# Minibinder against a DUF305 domain protein from Mesorhizobium, mutation by mutation

The target is a DUF305 domain-containing protein from Mesorhizobium, possibly just one domain of it. The binder is an 81-residue minibinder. All structures and outcomes here are computed, and no experiment backs any of them.

Target sequence: MIAAALGLAMVLSAPTFAQTNTGAMDHGSMPMGEMTGASKAYMDAMQKMDDEMGAMKMTGKPGVDFAKMMIPHHQSAIDMAKAYLESDEKDPELVKLSNEIVAAQETEIAFLKAWLEKNDQ

Starting binder: SSDEAGLSPQQRRLARMSRNAARNSEMFAEMPGVSPETRRELRAARDRLRDLRRRLLAGEVGEDEVAEALFAAFAIDMRVN

Predicted starting complex, target first:
Amino acid sequence: MIAAALGLAMVLSAPTFAQTNTGAMDHGSMPMGEMTGASKAYMDAMQKMDDEMGAMKMTGKPGVDFAKMMIPHHQSAIDMAKAYLESDEKDPELVKLSNEIVAAQETEIAFLKAWLEKNDQ
Amino acid sequence: SSDEAGLSPQQRRLARMSRNAARNSEMFAEMPGVSPETRRELRAARDRLRDLRRRLLAGEVGEDEVAEALFAAFAIDMRVN
Repeated sequence: MIAAALGLAMVLSAPTFAQTNTGAMDHGSMPMGEMTGASKAYMDAMQKMDDEMGAMKMTGKPGVDFAKMMIPHHQSAIDMAKAYLESDEKDPELVKLSNEIVAAQETEIAFLKAWLEKNDQ
Repeated sequence: SSDEAGLSPQQRRLARMSRNAARNSEMFAEMPGVSPETRRELRAARDRLRDLRRRLLAGEVGEDEVAEALFAAFAIDMRVN
């Protein structure tokens, strides 16, 4: 379970990609605004998700609120998976996982949107 | 600068994201049908994010540790589906 969660969060390597594991990383002295490549794309996707979820007007209805929040959450996972697939790294297991994430979560977004049309009245 | 002067623009973003991610983790933990195990993990992620945010604001933790915690919390959230 925890290992699967860390595998799904394949973006955990993003800080390692962008930085050495030197003293700068130990104390956080290097600004993250210098992240490049896939690591920057991962953080950009999370920031977009945070902005969209933060702007949402919660209704207090648990199912509606869940569906509203899960759409940008899923889109962020898709964006990160696509960024990995566009990176220079081609680990076969991560390529397979990334493609599965995109396919499954696009389907789930479509379901959530259709559910909201029927239930966010 | 002001209160922002103790934090870079990226540190401010990470602090805000950590606050929001902790709130999201708690909201998911309150959803019906979430297993007790997943609820416990969500609340542990919430607590970790709250702690790391405090330490980031105090200069006691690096940005990479906070970013790692954000990604870990995101991964747990994905299991709620």

The site on the target is mostly helical and rich in methionine. M43, M46, M49, M53, M69 and M80 give it a greasy, flexible surface, with L8, L12, Y42 and F66 adding to it. Polar spots sit among them, notably the acids D50 and D51 and the histidine H73. A loop around G28 to G33 adds M32 at one edge.

The starting binder covered this with helices 1 and 3. On helix 1, M17 and M27 met target methionines, while R16 and N20 faced the acids. On helix 3, F71 and F74 sat against the greasy surface, and D77 hydrogen bonded to H73. Each candidate below is compared with the best design so far, the parent.

## M17V and F71L

This candidate changed M to V at position 17 (helix 1) and F to L at position 71 (helix 3). In the parent, M17 packed against M43, M46, Q47 and D50 of the target, and F71 against V11, Y42, M43 and M46.

With both mutations made, recognition of the target was predicted to deteriorate, so the parent stayed. The model found no dependable placement for the pair. Both new side chains are smaller, so a likely reason is less greasy contact with the methionines, though the two effects can't be separated.

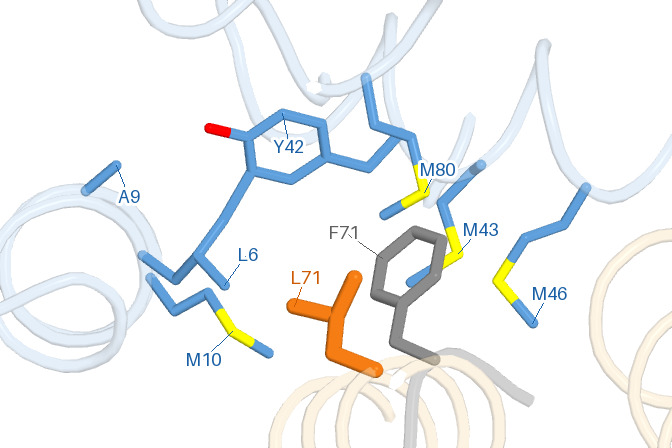
F71L, with the old side chain gray, the new one orange and target residues including Y42, M43 and M46 blue. The close-ups each come from a single predicted structure, whose polar contacts are dashed; the text counts only contacts that most of the models share.

## E41M and E63D

Here E became M at position 41 (helix 2) and D at position 63 (helix 3). E41 had no lasting contact with the target. E63 lay against the target's M32.

The takeaway for this pair: predicted binding deteriorated, and the parent was kept. No trustworthy pose came out, so there are no new contacts to read. Aspartate is shorter than glutamate, which may have cost reach toward M32, but E41M can't be ruled out as the cause.

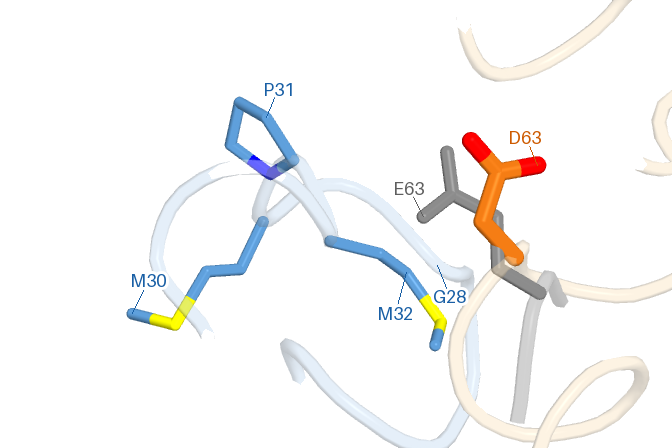
E63D laid onto the parent's pose, near target residues G28, M30, P31 and M32.

## R16Q and M27F

Two helix 1 positions changed: R to Q at 16 and M to F at 27. R16 formed salt bridges with the target's D50 and D51, and M27 packed on M69.

The outcome for predicted binding was an improvement, and this candidate became the parent. Q16 now only grazed D50, so the salt bridges were gone. F27, however, reached M58, D65, F66 and M69. The larger aromatic ring probably made up for the lost charge pairing, though the mutations were only tested together. Elsewhere, N24 picked up M53 and F74 picked up M46.

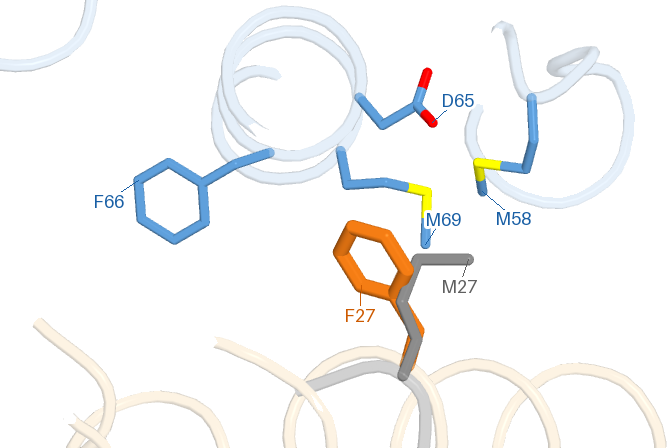
M27F, with target residues M58, D65, F66 and M69.

## N20I, E63D, F71K and N81Q

Four mutations came together: N to I at 20, E to D at 63, F to K at 71 and N to Q at 81. N20 hydrogen bonded to the target's D50, and E63 packed on M32. F71 was buried among L12, F17, Y42, M43, M46 and M80. N81, at the chain's end, hydrogen bonded to H74 and E108.

My reading is that this set strongly weakened predicted binding, and the parent stayed. The model could no longer place the binder with confidence. Lysine's charge is a poor match for F71's greasy surroundings, and isoleucine can't hydrogen bond to D50 through its side chain. Either could have contributed.

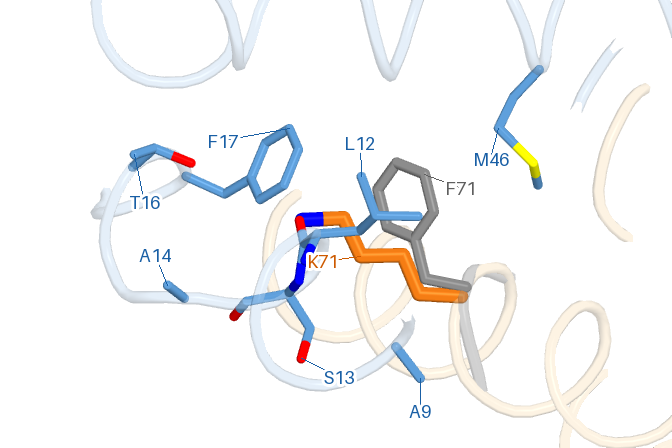
F71K laid onto the parent's pose, with target residues including L12, F17 and M46.

## Q10R and D64Q

Q became R at position 10 (helix 1), and D became Q at position 64 (helix 3). Q10 made only slight contact with the target's M32, while D64 rested on F17.

With these two made, recognition of the target was predicted to improve, and the candidate became the parent. R10 now packed properly on M32, and Q64 kept its contact with F17. Against that, R13 lost a hydrogen bond to Q47 and F28 lost H73. The longer arginine may help at M32, but the contacts alone don't fully explain the gain.

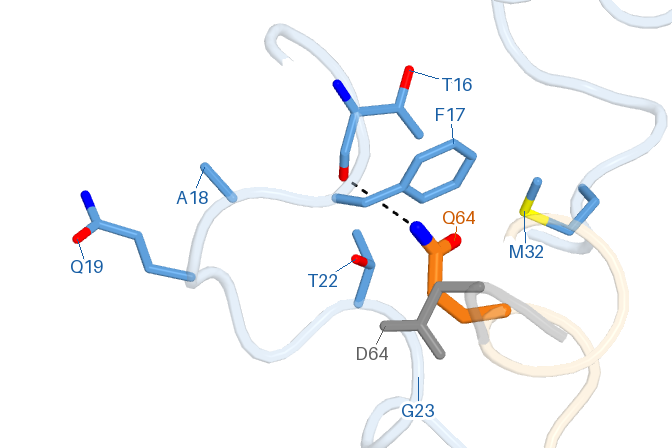
D64Q, with target residues including F17, Q19 and M32.

## Q16V and F71N

This candidate put V in place of Q at 16 and N in place of F at 71. Q16 by now hydrogen bonded to the target's D50, and F71 still sat among L12, F17, Y42, M43, M46 and M80.

The takeaway for Q16V with F71N: predicted binding deteriorated badly, and the parent stayed. No reliable pose survived. Valine has no polar group to offer D50, and asparagine is small and polar where the target is greasy. The result doesn't say which mattered more.

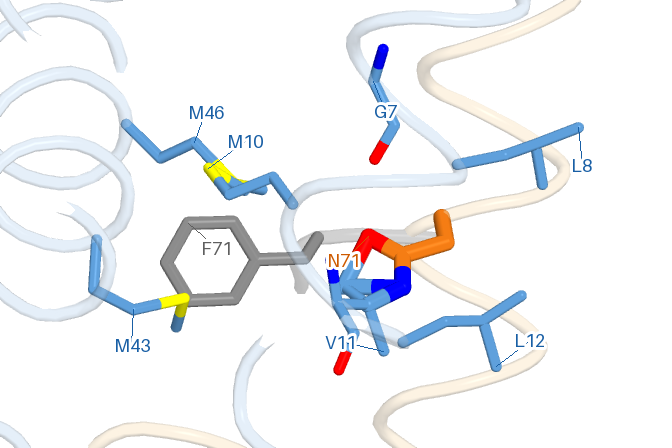
F71N, with target residues including L8, L12, M43 and M46.

## F27A, M31A, D77K and N81A

Three side chains were cut back to alanine, at 27, 31 and 81, and D became K at 77. F27 packed on the target's M58, D65, F66 and M69, and M31 on F66. D77 lay against H73, while N81 touched M70 and hydrogen bonded to H74.

The outcome for predicted binding was a steep decline, leaving the parent in place. The model offered no convincing arrangement. Alanine is too small to replace the contacts of F27 or M31, which probably hurt, though the charge reversal at 77 came along too.

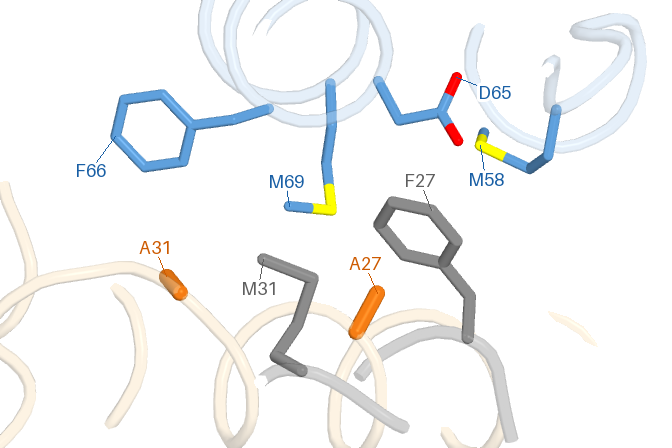
F27A and M31A, with target residues M58, D65, F66 and M69.

## Q16W and F74L

Q became W at 16, and F became L at 74 on helix 3. Q16 hydrogen bonded to the target's D50. F74 had the broadest contact of all, touching L8, L12, M46, M49, H73, S76, A77 and M80.

My reading is that this pair greatly weakened predicted binding, and the parent stayed. The binding mode became uncertain. Leucine is greasy but smaller than phenylalanine and not aromatic, so it may not fill the same space. Bulky tryptophan beside D50 is an equally open suspect.

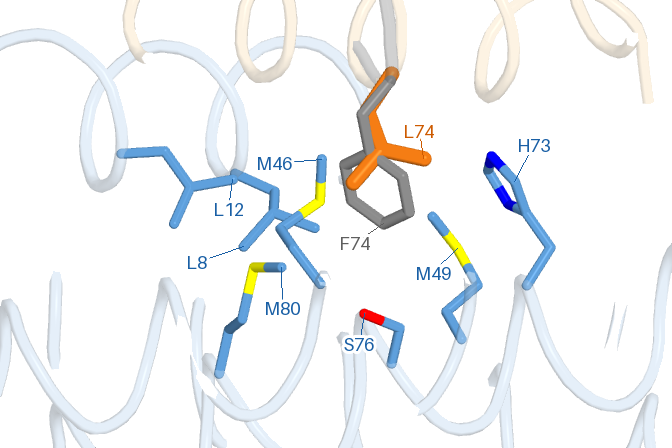
F74L laid onto the parent's pose, with target residues including L8, M46, H73 and M80.

## N24D and F74T

N became D at 24 (helix 1), and F became T at 74. N24 packed on the target's M53 and M69, and F74 held its same wide set of contacts, from L8 to M80.

With both in place, recognition of the target was predicted to deteriorate sharply, and the parent was kept. Again no firm pose emerged. Threonine is small and partly polar, and aspartate brings a charge up to two methionines, so both swaps look unfavorable on chemistry alone.

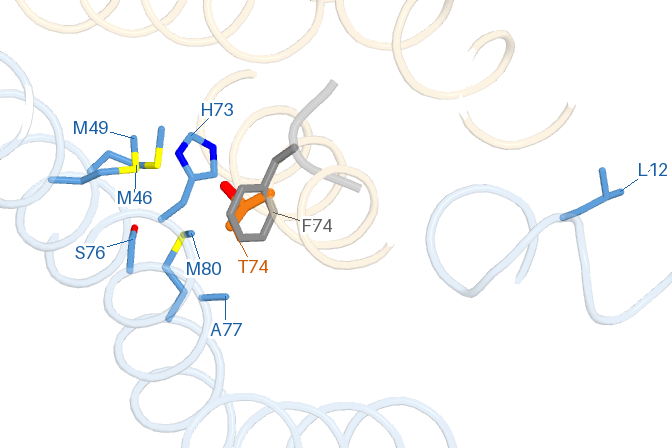
F74T, with target residues including M46, M49, H73 and M80.

## R13Y, E63D, E68V and R79M

This candidate carried R to Y at 13, E to D at 63, E to V at 68 and R to M at 79. R13 formed a salt bridge with the target's D51 and hydrogen bonded to the backbone of Q47. E63 packed on M32, while E68 and R79 made only slight contact with F17 and A5.

The takeaway for this foursome: predicted binding fell far below the parent, which stayed. The model lost its grip on the pose. Tyrosine has no positive charge to pair with D51, so R13Y is a reasonable suspect, but not a proven one.

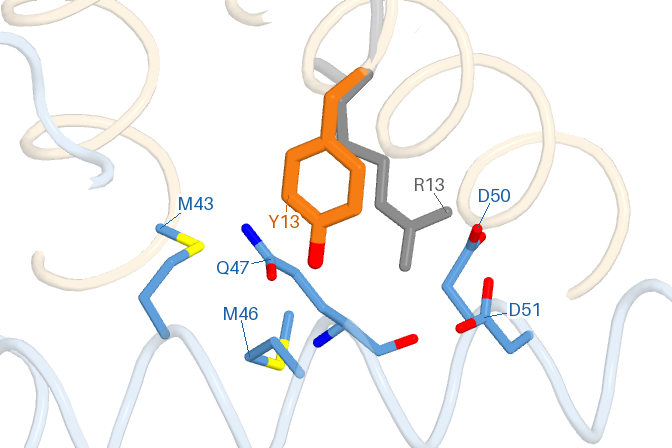
R13Y laid onto the parent's pose, with target residues M43, M46, Q47, D50 and D51.

## R10L, E63M, M78K and R79V

Here R became L at 10, E became M at 63, M became K at 78 and R became V at 79. R10 and E63 both packed on the target's M32. M78 sat against A5, L8, H73 and A77, with R79 brushing A5.

The outcome for predicted binding was a large decline, and the parent held. No usable pose was found. Lysine puts a charge where M78 had met mostly greasy residues, which is the plainest mismatch, though four mutations at once leave the cause open.

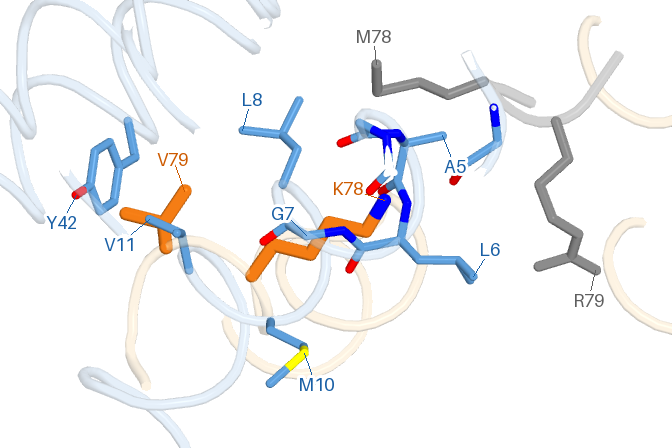
M78K and R79V laid onto the parent's pose, with target residues including A5, L8 and Y42.

## M17K and N24Y

M became K at 17 and N became Y at 24, both on helix 1. M17 packed on the target's M43, M46, Q47 and D50, and N24 on M53 and M69.

My reading is that this pair strongly weakened predicted binding, so the parent stayed. The predicted complex was too uncertain to interpret. Lysine might have paired with D50, but it gives up methionine's greasy contact with M43 and M46. What tyrosine did at 24 can't be told from this pair.

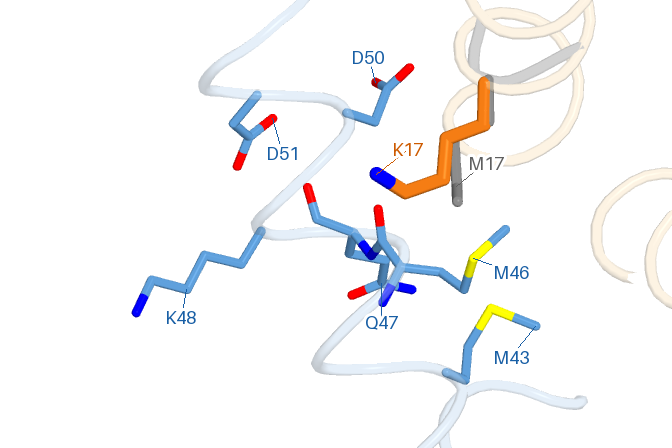
M17K laid onto the parent's pose, with target residues including M43, M46, Q47 and D50.

## F71R and M78F

On helix 3, F became R at 71 and M became F at 78. F71 packed on the target's L12, F17, Y42, M43, M46 and M80, and M78 on A5, L8, H73 and A77.

With these made, recognition of the target was predicted to deteriorate severely, and the parent was retained. The pose could not be trusted. Arginine's charge is a likely problem in such a greasy spot. Phenylalanine at 78 is greasy too, so its share is harder to judge.

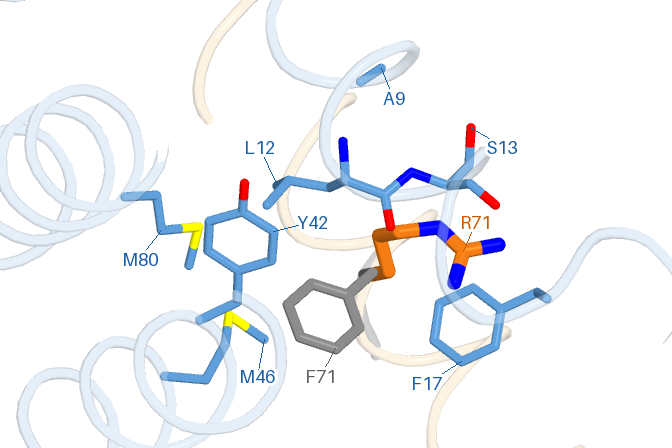
F71R laid onto the parent's pose, with target residues including L12, F17, Y42 and M80.

## N24F and D77E

N became F at 24, and D became E at 77. N24 packed on the target's M53 and M69, and D77 on H73.

The takeaway for this pair: predicted binding improved, and the candidate became the parent. F24 kept both methionines and added G54, while E77 both packed on and hydrogen bonded to H73. A greasy ring suits M53 and M69, and glutamate keeps the acid beside the histidine. F28 regained H73 and E63 hydrogen bonded to the backbone of M32, while F71 lost F17.

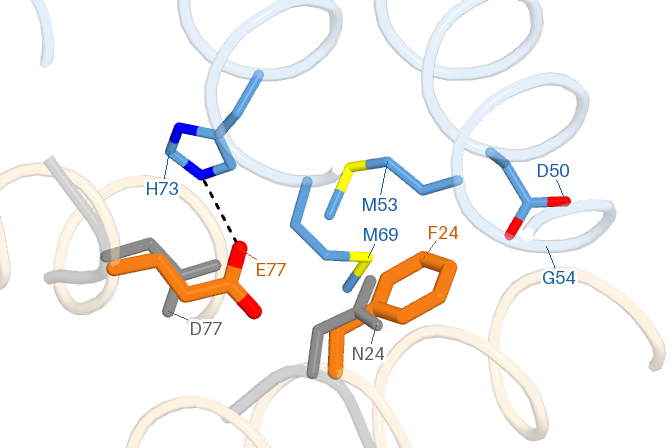
N24F and D77E, with target residues D50, M53, G54, M69 and H73.

## E60D and A67G

E became D at 60, in the loop before helix 3, and A became G at 67 on that helix. E60 barely reached the target's G28, and A67 packed on M32.

The outcome for predicted binding was a marked decline, and the parent stayed. Neither new residue kept a lasting contact, and E63 lost both its packing and its hydrogen bond at M32. Glycine has no side chain to offer M32, which may be part of the reason.

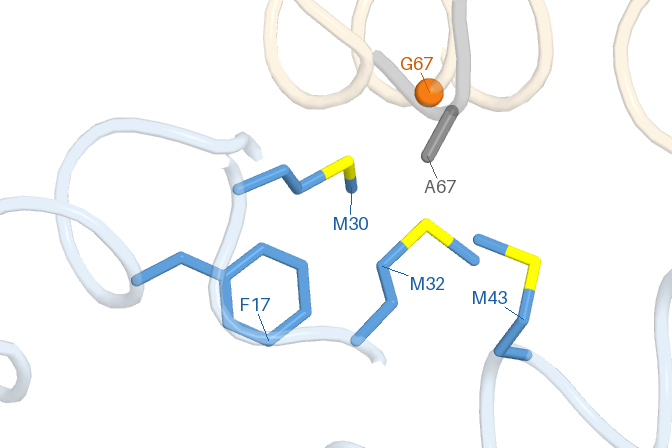
A67G, with target residues F17, M30, M32 and M43.

## R10K, F24W, F27L and F71I

Four contact positions changed: R to K at 10, F to W at 24, F to L at 27 and F to I at 71. R10 packed on the target's M32 and hydrogen bonded to its backbone. F24 packed on M53, G54 and M69, F27 on M58, D65 and M69, and F71 on L12, Y42, M43, M46 and M80.

My reading is that this set greatly weakened predicted binding, and the parent stayed. The binder shifted on the target. W24 touched M49, M53, M69 and H73, but K10 lost its contact, L27 kept only M69 and I71 only M43. The smaller side chains at 27 and 71 probably covered less of the surface.

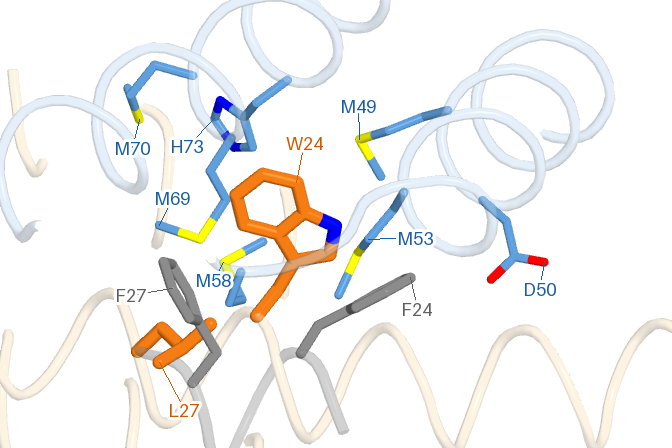
F24W and F27L, with target residues including M53, M58, M69 and H73.

## A21G, E26Q, E30D and Q64R

A became G at 21, E became Q at 26 and E became D at 30, all on helix 1, and Q became R at 64 on helix 3. The first three had no steady contact with the target, while Q64 packed on F17.

With all four made, recognition of the target was predicted to improve, and the candidate became the parent. G21 grazed D50, R64 swapped F17 for light contact with G28, S29, M30 and M32, and Q16 regained its hydrogen bond to D50. E63 lost its hydrogen bond to M32, and M78 lost H73. These modest shifts don't clearly explain the gain.

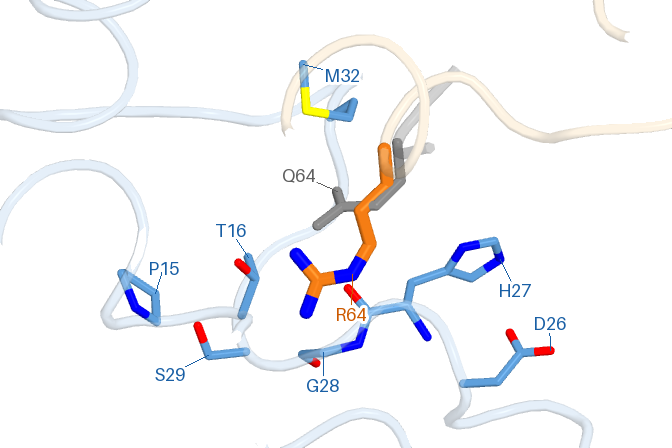
Q64R, with target residues including D26, G28, S29 and M32.

## The best design overall

That candidate finished as the overall best, predicted to be far better than the starting binder, with a confident modelled interface.

Final binder: SSDEAGLSPRQRRLAQMSRNGARFSQFFADMPGVSPETRRELRAARDRLRDLRRRLLAGEVGEREVAEALFAAFAIEMRVN

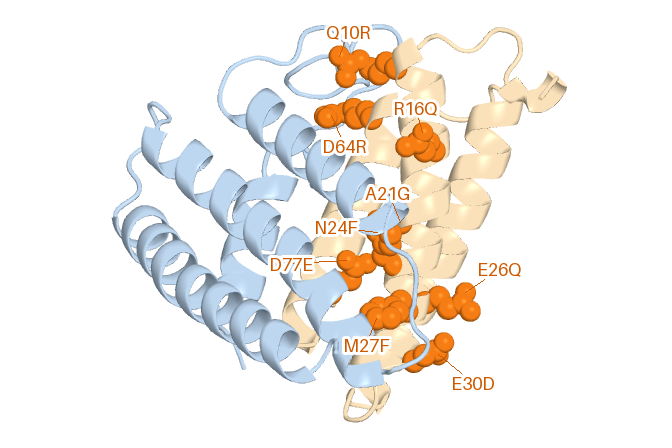
The whole final complex, target pale blue and binder pale orange, with side chains that differ from the start shown as orange spheres.

## What this target wants from a binder

Every candidate combined mutations, so these lessons are what the predictions favor, not proof about single residues.

The core is F71 and F74 on helix 3, set against the target's methionines. Leucine, isoleucine, asparagine, lysine and arginine at 71 all came in losing sets, as did leucine and threonine at 74. The predictions favor keeping phenylalanine at both.

On helix 1, phenylalanine at 24 and 27 arrived in winning sets and suits the patch around M53, M58, F66 and M69. Aspartate, tyrosine and tryptophan at 24, and alanine and leucine at 27, appeared only in losing ones. Methionine at 17 also looks worth keeping, since valine and lysine both came with losses.

The polar spots want matched partners. Glutamine at 16 and asparagine at 20 hydrogen bond to D50, R13 sits by Q47 near the acids, and an acid at 77 suits H73, with glutamate in the best design. Greasy replacements at 16 and 20 and lysine at 77 all came in losing sets.

At the M32 edge, glutamate at 63 and alanine at 67 look best left alone. What to avoid, above all, is charge or lost bulk against the methionines.